# Fitting a nanobody to a LysR-type helix-turn-helix domain

A surface rich in charged side chains is comfortable in water, so a binder that covers it must offer something in place of that water. This site, on an HTH lysR-type domain-containing protein, mixes basic, acidic and hydrophobic groups across helices, a strand and loops.

Target sequence: MSKPRLKLHVRILSNDEIAFGPGKAELLEAIQRTGSISQAAKSMNMSYRRAWQLVDTMNQCFDSALVETQTGGTHGGGAVVTEFGQTILKKFRIMENQAAQAIQQDFDELSGLLKRKE

Starting nanobody: QVQLQESGGGLVQPGGSLRLSCAASGFTFSSYIMYWVRQAPEKGLEWVSTIFSDGNRKYYKESVKGRFTVSRDNAKNTLYLQMNSLKPEDAAQYYCATPDEDKVSEANDYRGQGTQVTVSS

Structure prediction before any mutation:
């Protein structure tokens, strides 16, 4: 039996553009694990084109690039999440956790009102 | 709820022009990347063009560059595709689409029911 759970989605908008959110955070984590935009995309069941568009959006919306690519390295080219990108990702995950903690008591009360099955 | 409705398809001779429209509702259109895909009979979906939320960053499949122009009117929640110099290989069902910004794989994208473009020789 699964317990009720809280699912919180946070988006950061800049100039009406969605600069960051759960999907982009997941992509950064995948790039960290694989060292490759292509492999990160594959691991998330998305096209390279889609992954590149997400990276481009993040790099355009922030003061510095979150992802840098390297040419001529291992096959497939390399990609790194920059120190700036690691900072943004870390702060985003902290924000998600803090927001969830801030509403946890009210969520626990609502959970007690959900329909139960014996 | 996200709704996308394409229109403007039809029958045209080679070299002709069509303008497709996509009316959007149920989301903040001006914040979303929009794109066009097409599907010919017995073929998979093929990406055609993407336009970013600001309306300035535009990208095209190589075979349509110089012939197709994507645009958007964020005040009217409408996406457009101007198709000029149409060729028989452009005949397809055309769909407008947008990513789900939380579930970013294409499998979760929103897409309309499409509009048919037919190019007769």
């Amino acid at each position: 039996m699964s317990k009720p759970r809280l699912k919180l989605h946070v988006r950061i908008l800049s100039n009406d553009e969605i600069a960051f959110g759960p999907g982009k955070a997941e992509l950064l984590e995948a790039i960290q694990r694989t060292g490759s935009i292509s492999q990160a995309a594959k691991s998330m069941n998305m096209s390279y084109r889609r992954a590149w568009q997400l990276v481009d959006t993040m790099n355009q919306c922030f003061d510095s690039a979150l992802v840098e690519t390297q040419t001529g390295g291992t096959h497939g080219g390399g990609a790194v999440v920059t120190e700036f990108g690691q900072t943004i990702l870390k702060k985003f995950r902290i924000m998600e956790n803090q927001a969830a903690q801030a509403i946890q008591q009210d969520f626990d009360e609502l959970s007690g009102l959900l329909k139960r099955k014996e | 709820q996200v709704q996308l409705q394409e229109s403007g398809g039809g029958l045209v001779q080679p070299g002709g022009s069509l303008r497709l429209s996509c009316a959007a509702s149920g989301f903040t259109f001006s914040s979303y990347i929009m794109y066009w895909v097409r599907q010919a009979p017995e073929k998979g979906l093929e990406w055609v063009s993407t336009i970013f939320s600001d309306g300035n960053r535009k990208y095209y499949k190589e075979s349509v560059k110089g012939r197709f122009t994507v645009s958007r009117d964020n005040a009217k929640n409408t996406l457009y595709l101007q198709m000029n110099s149409l060729k028989p290989e452009d005949a397809a069902q055309y769909y407008c689409a947008t990513p789900d910004e939380d579930k970013v794989s294409e499998a979760n994208d929103y897409r309309g029911q499409g509009t048919q473009v037919t190019v007769s020789s």

All structures and binding outcomes here are computed predictions about the interface, with no experiment behind them. Residues are numbered sequentially along each chain, not by an antibody scheme. Each trial mutates the reference, the best design so far, and is compared with it.

## Trial 1: E101M

E101M, in CDR3, is predicted to diminish binding sharply. Glu101 rests against target Ile18 and forms a salt bridge with target Lys24, whereas the mutant cannot be placed reliably. Methionine offers hydrophobic surface but no charge, which suggests that the salt bridge matters.

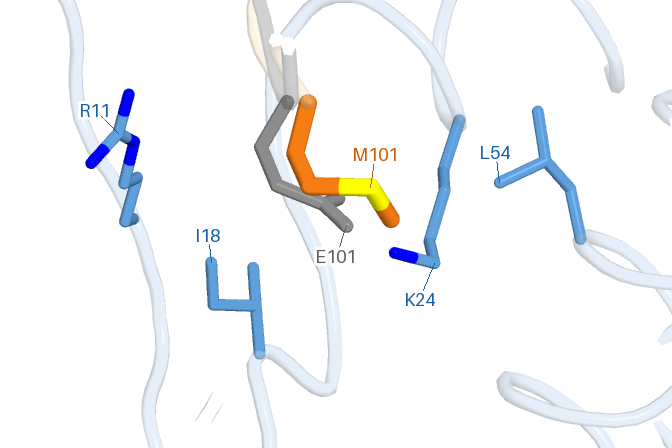
E101M beside target Ile18 and Lys24, with the old side chain gray, the new one orange and target residues blue. Here and below, any dashes link polar atoms that lie close in one sampled model; the text counts only contacts that most of the models share.

## Trial 2: K103Y

With K103Y in CDR3, the nanobody is a far poorer predicted binder. Lys103 lies near target Lys7, so removing its positive charge might seem helpful, yet no dependable complex emerges. The contacts do not explain this result.

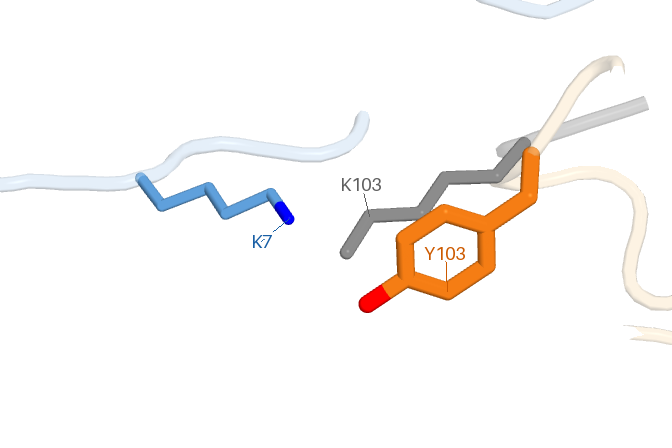
K103Y beside target Lys7.

## Trial 3: P99V and V104L

The CDR3 mutations P99V and V104L are predicted to boost binding, and both enter the reference. Val99 lies against target Arg50, as proline does. Leu104 keeps valine's contacts with target Gly23, Leu54 and Arg50 and also reaches Met46. Fuller hydrophobic packing is a plausible cause, though neither mutation is tested alone. Elsewhere, binder Asp54 now sits near target Glu17.

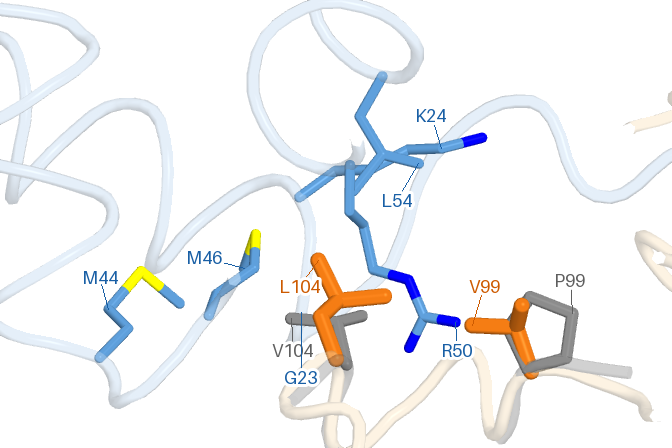
P99V and V104L with target Gly23, Met46, Arg50 and Leu54.

## Trial 4: D54S

D54S, in CDR2, gives a better predicted binder and is carried forward. Where Asp54 faces the like charge of target Glu17, Ser54 hydrogen-bonds to it through both side chain and backbone, and touches target Asp16. Binder Ser53 also gains a bond to Glu17. Exchanging repulsion for hydrogen bonding probably accounts for the gain.

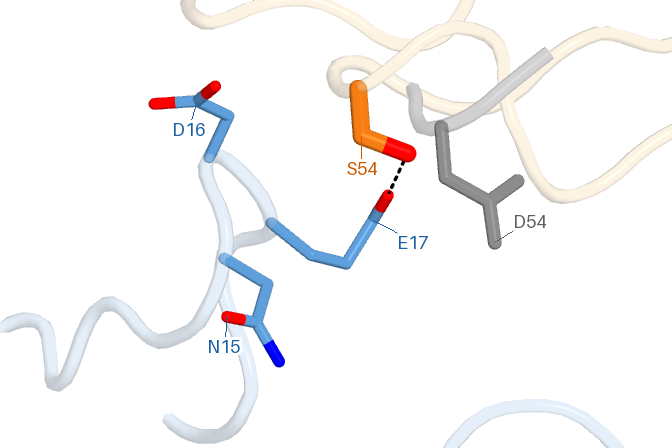
D54S beside target Asn15, Asp16 and Glu17.

## Trial 5: F52D and S53T

Together, F52D and S53T in CDR2 are predicted to diminish binding greatly. Phe52 covers Gln53, Leu54 and Thr57 on a target helix; Asp52 gives up that packing and brings negative charge near target Glu17. Thr53 loses serine's hydrogen bonds to Glu17 and only grazes target Ile18. Either mutation could be responsible.

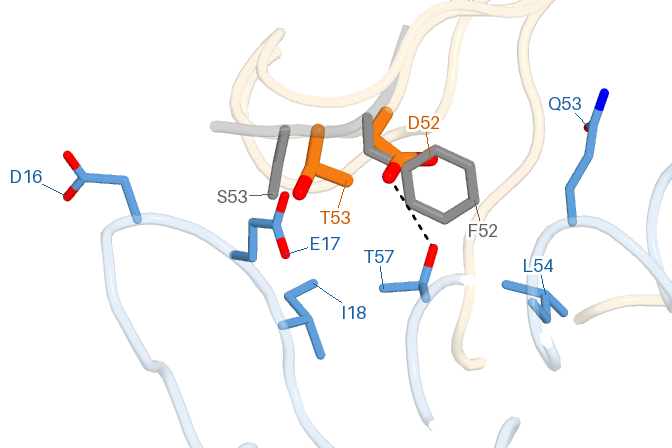
F52D and S53T among target Glu17, Ile18, Gln53, Leu54 and Thr57.

## Trial 6: D102L and L104V

Combining D102L and L104V in CDR3 makes a much poorer predicted binder, with no trustworthy placement. Asp102 hydrogen-bonds to target His9 and pairs with target Arg11, and a leucine side chain can do neither. Because the starting design accommodates Val104, losing the aspartate is the likelier cause.

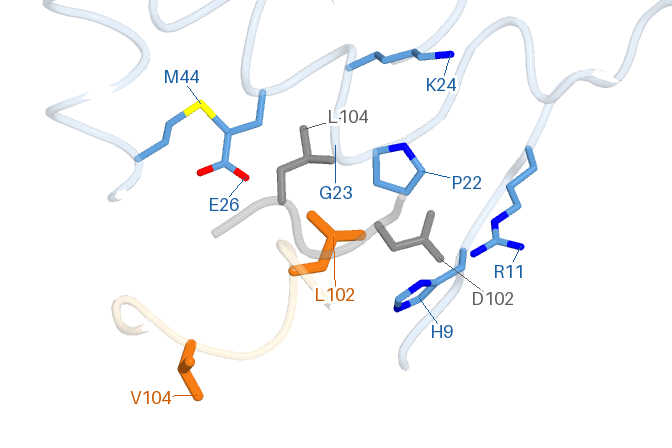
D102L and L104V, laid onto the reference pose, near target His9, Arg11, Pro22 and Gly23.

## Trial 7: S53N and S54R

The CDR2 pair S53N and S54R is predicted to diminish binding. Both serines hydrogen-bond to target Glu17. Asn53 and Arg54 bond instead to the target backbone, at Asp16 and Asn15 respectively. Arg54 forms no salt bridge despite the nearby acids, so small hydroxyl groups may simply fit here better.

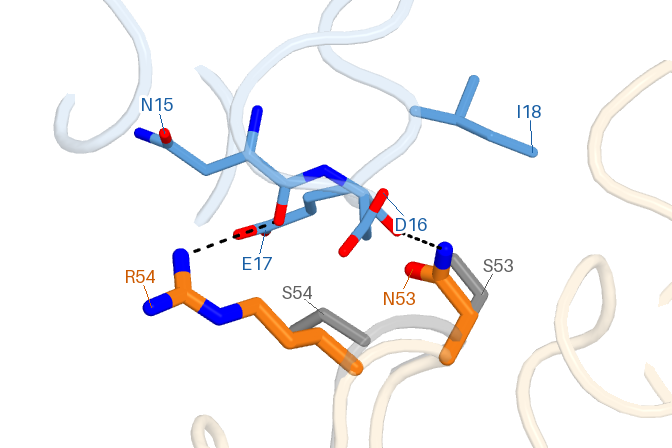
S53N and S54R beside target Asn15, Asp16 and Glu17.

## Trial 8: F52W and E106D

F52W in CDR2 with E106D in CDR3 yields a far poorer predicted binder, whose position on the target is uncertain. In the reference, Glu106 hydrogen-bonds to target Ser47 and forms salt bridges with target Arg49 and Arg50. Aspartate may be too short to do the same, or tryptophan too bulky for Phe52's place against the helix.

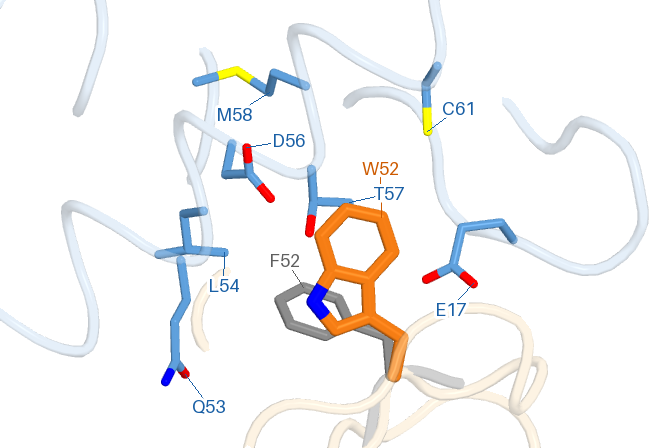
F52W, laid onto the reference pose, near target Gln53, Leu54 and Thr57.

## Trial 9: N56R and K103Y

N56R in CDR2 and K103Y in CDR3 are predicted to boost binding, and both join the reference. Asn56 has no steady partner, while the longer Arg56 reaches target Asn15 and bonds to its backbone. Tyr103 replaces a like-charge encounter with packing and hydrogen bonds to target Lys7 and His9.

K103Y alone fares badly in trial 2, so its effect seems to depend on Arg56, the mutations adopted in between, or both.

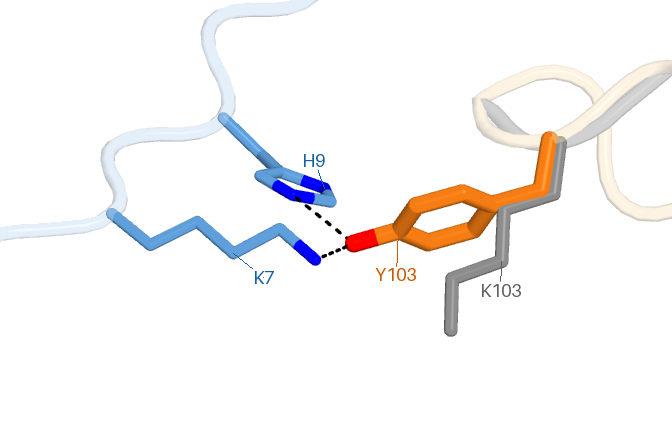
K103Y beside target Lys7 and His9.

## Trial 10: Y59H and E106Y

A design carrying Y59H in CDR2 and E106Y in CDR3 is a much poorer predicted binder and has no convincing bound arrangement. Tyr59 lies against target Trp52 and Gln53 and hydrogen-bonds to target Asp56 and Thr57, which histidine may not reach. Tyrosine at 106 puts a bulky neutral ring where glutamate pairs with target Arg50. The two effects cannot be separated.

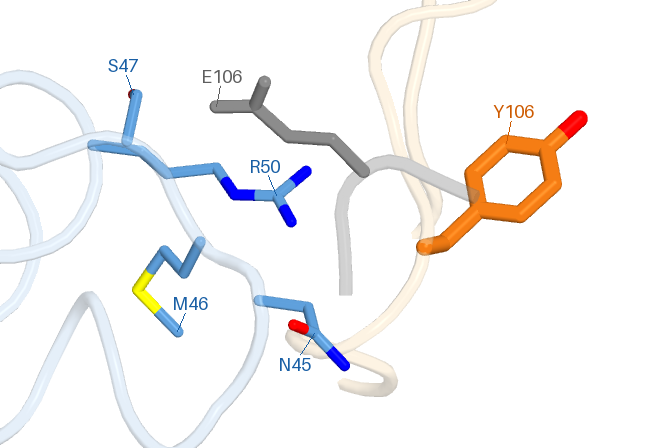
E106Y with target Asn45, Met46, Ser47 and Arg50.

## Trial 11: F52V and L104V

F52V in CDR2 plus L104V in CDR3 is predicted to diminish binding. Val52 merely brushes target Glu17 and Thr57, losing the ring's packing along the helix. Val104 keeps most of leucine's contacts but misses target Met44, which Leu104 reaches in the current reference. Both smaller side chains probably leave space unfilled.

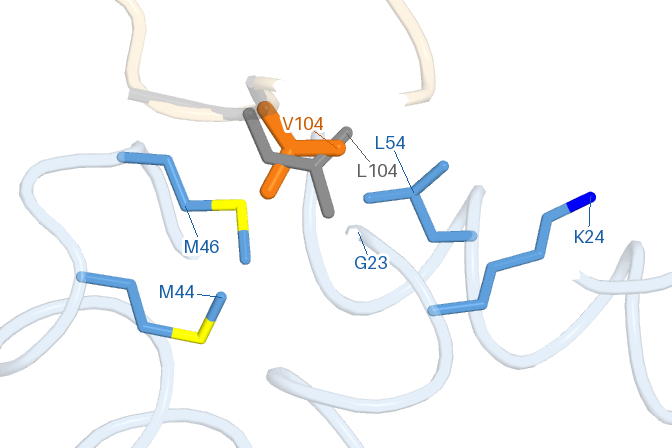
L104V among target Gly23, Met44, Met46 and Leu54.

## Trial 12: Y35D

Y35D, in CDR1, leaves predicted binding about the same, and the reference keeps tyrosine. Tyr35 makes only glancing contact with target Arg50, while Asp35 forms salt bridges with target Arg49 and Arg50. The cost of stripping water from these charges may cancel the benefit, as may the loss of binder Ser54's backbone bond to target Glu17.

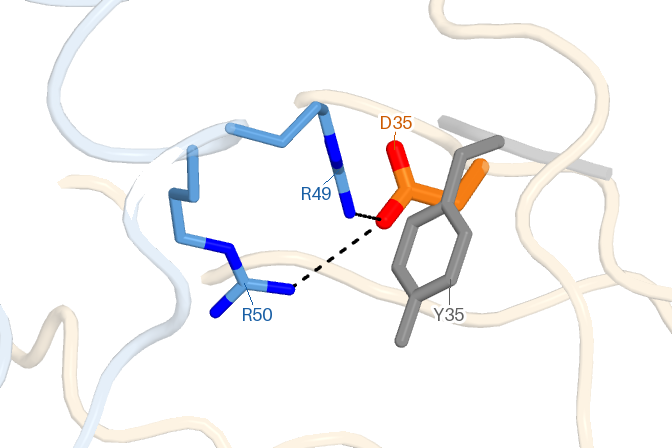
Y35D beside target Arg49 and Arg50.

## Trial 13: S54D

Restoring the CDR2 aspartate with S54D gives a poorer predicted binder. Serine's hydrogen bonds to target Glu17 give way to facing negative charges, and binder Arg56 loses hold of target Asn15. This mirrors trial 4 and supports the same explanation.

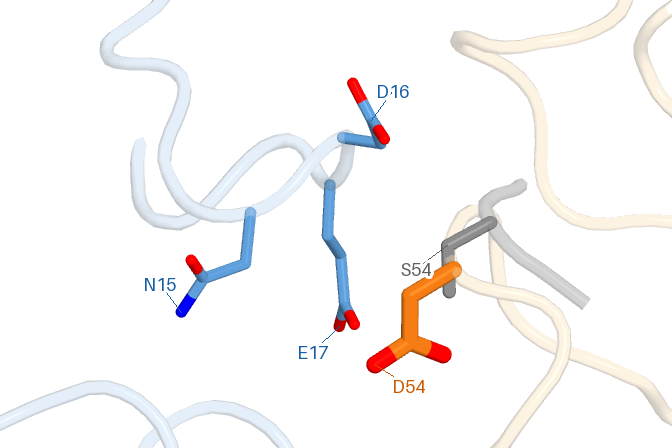
S54D beside target Asn15, Asp16 and Glu17.

## Trial 14: Y103P and D109I

Y103P and D109I, both in CDR3, are predicted to diminish binding severely, leaving no reliable complex. Proline cannot reproduce tyrosine's hydrogen bonds to target Lys7 and His9 and may distort the loop. Isoleucine cannot replace Asp109's salt bridge to target Arg50. Either loss might suffice.

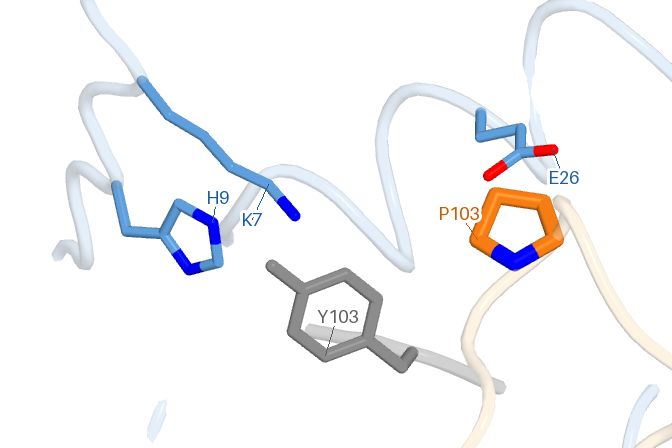
Y103P, laid onto the reference pose, near target Lys7, His9 and Glu26.

## Trial 15: L104D and S105D

L104D and S105D in CDR3 produce a far poorer predicted binder. Leu104 nestles among target Gly23, Met44, Met46 and Leu54, while Ser105 makes little contact. In the mutant's altered pose, both aspartates only skim target Lys7. The penalty for burying a charge in leucine's hydrophobic niche is a likely contributor.

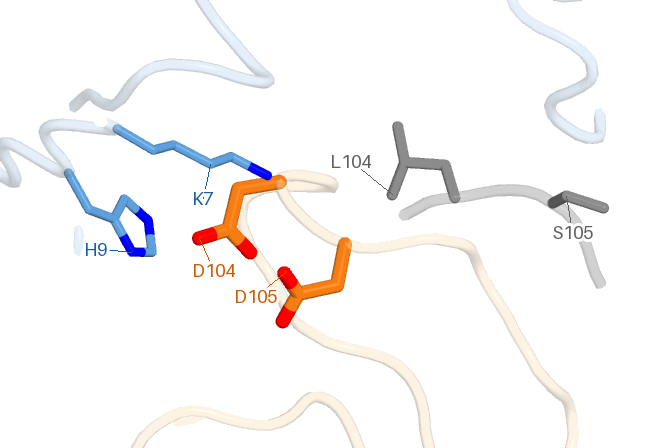
L104D and S105D near target Lys7 and His9, with the reference laid onto the new pose.

## Trial 16: R56N and D102N

R56N in CDR2 with D102N in CDR3 is predicted to diminish binding. Asn56 loses the contact with target Asn15. Asn102 hydrogen-bonds to target His9 and Arg11 but lacks aspartate's salt bridge. Those polar contacts may explain why the setback is milder than in trial 6, although both trials include a second mutation.

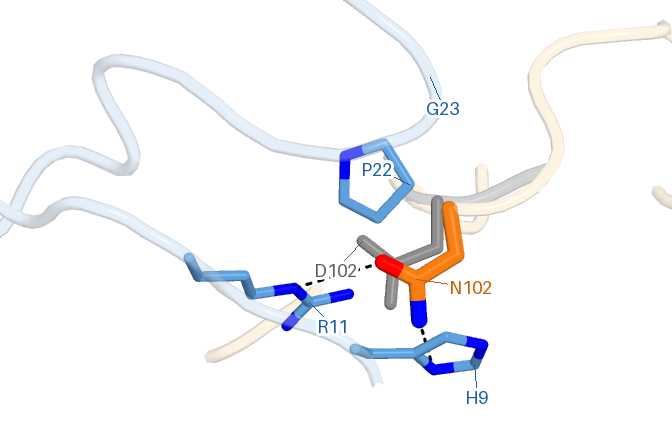
D102N beside target His9, Arg11 and Pro22.

## What this target wants from a binder

The best design comes from trial 9. It carries D54S, N56R, P99V, K103Y and V104L and is a far better predicted binder than the start.

Final nanobody: QVQLQESGGGLVQPGGSLRLSCAASGFTFSSYIMYWVRQAPEKGLEWVSTIFSSGRRKYYKESVKGRFTVSRDNAKNTLYLQMNSLKPEDAAQYYCATVDEDYLSEANDYRGQGTQVTVSS

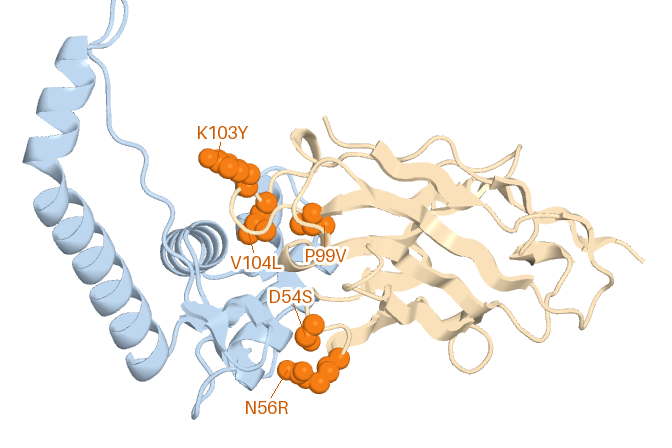
The final complex, with the target pale blue, the binder pale orange and side chains that differ from the start as orange spheres.

In CDR3, the predictions favor acids with specific basic partners: Glu101 for target Lys24, Asp102 for target Arg11, and Glu106 and Asp109 for target Arg50. Among them, a leucine-sized hydrophobe at 104 fills the patch by target Met44, Met46 and Leu54. Tyr103 suits target Lys7 and His9, at least alongside the other retained mutations.

In CDR2, they favor Phe52 and Tyr59 against the target helix, small hydrogen-bonding side chains at 53 and 54 beside target Glu17, and Arg56 reaching target Asn15. Many of these preferences rest on paired mutations; those at 54 and 101 have the most direct support.

The predictions argue against placing acids near target Glu17, shrinking or charging binder positions 52 and 104, and removing the paired CDR3 acids. An extra salt bridge, as at binder position 35, does not by itself ensure better predicted binding.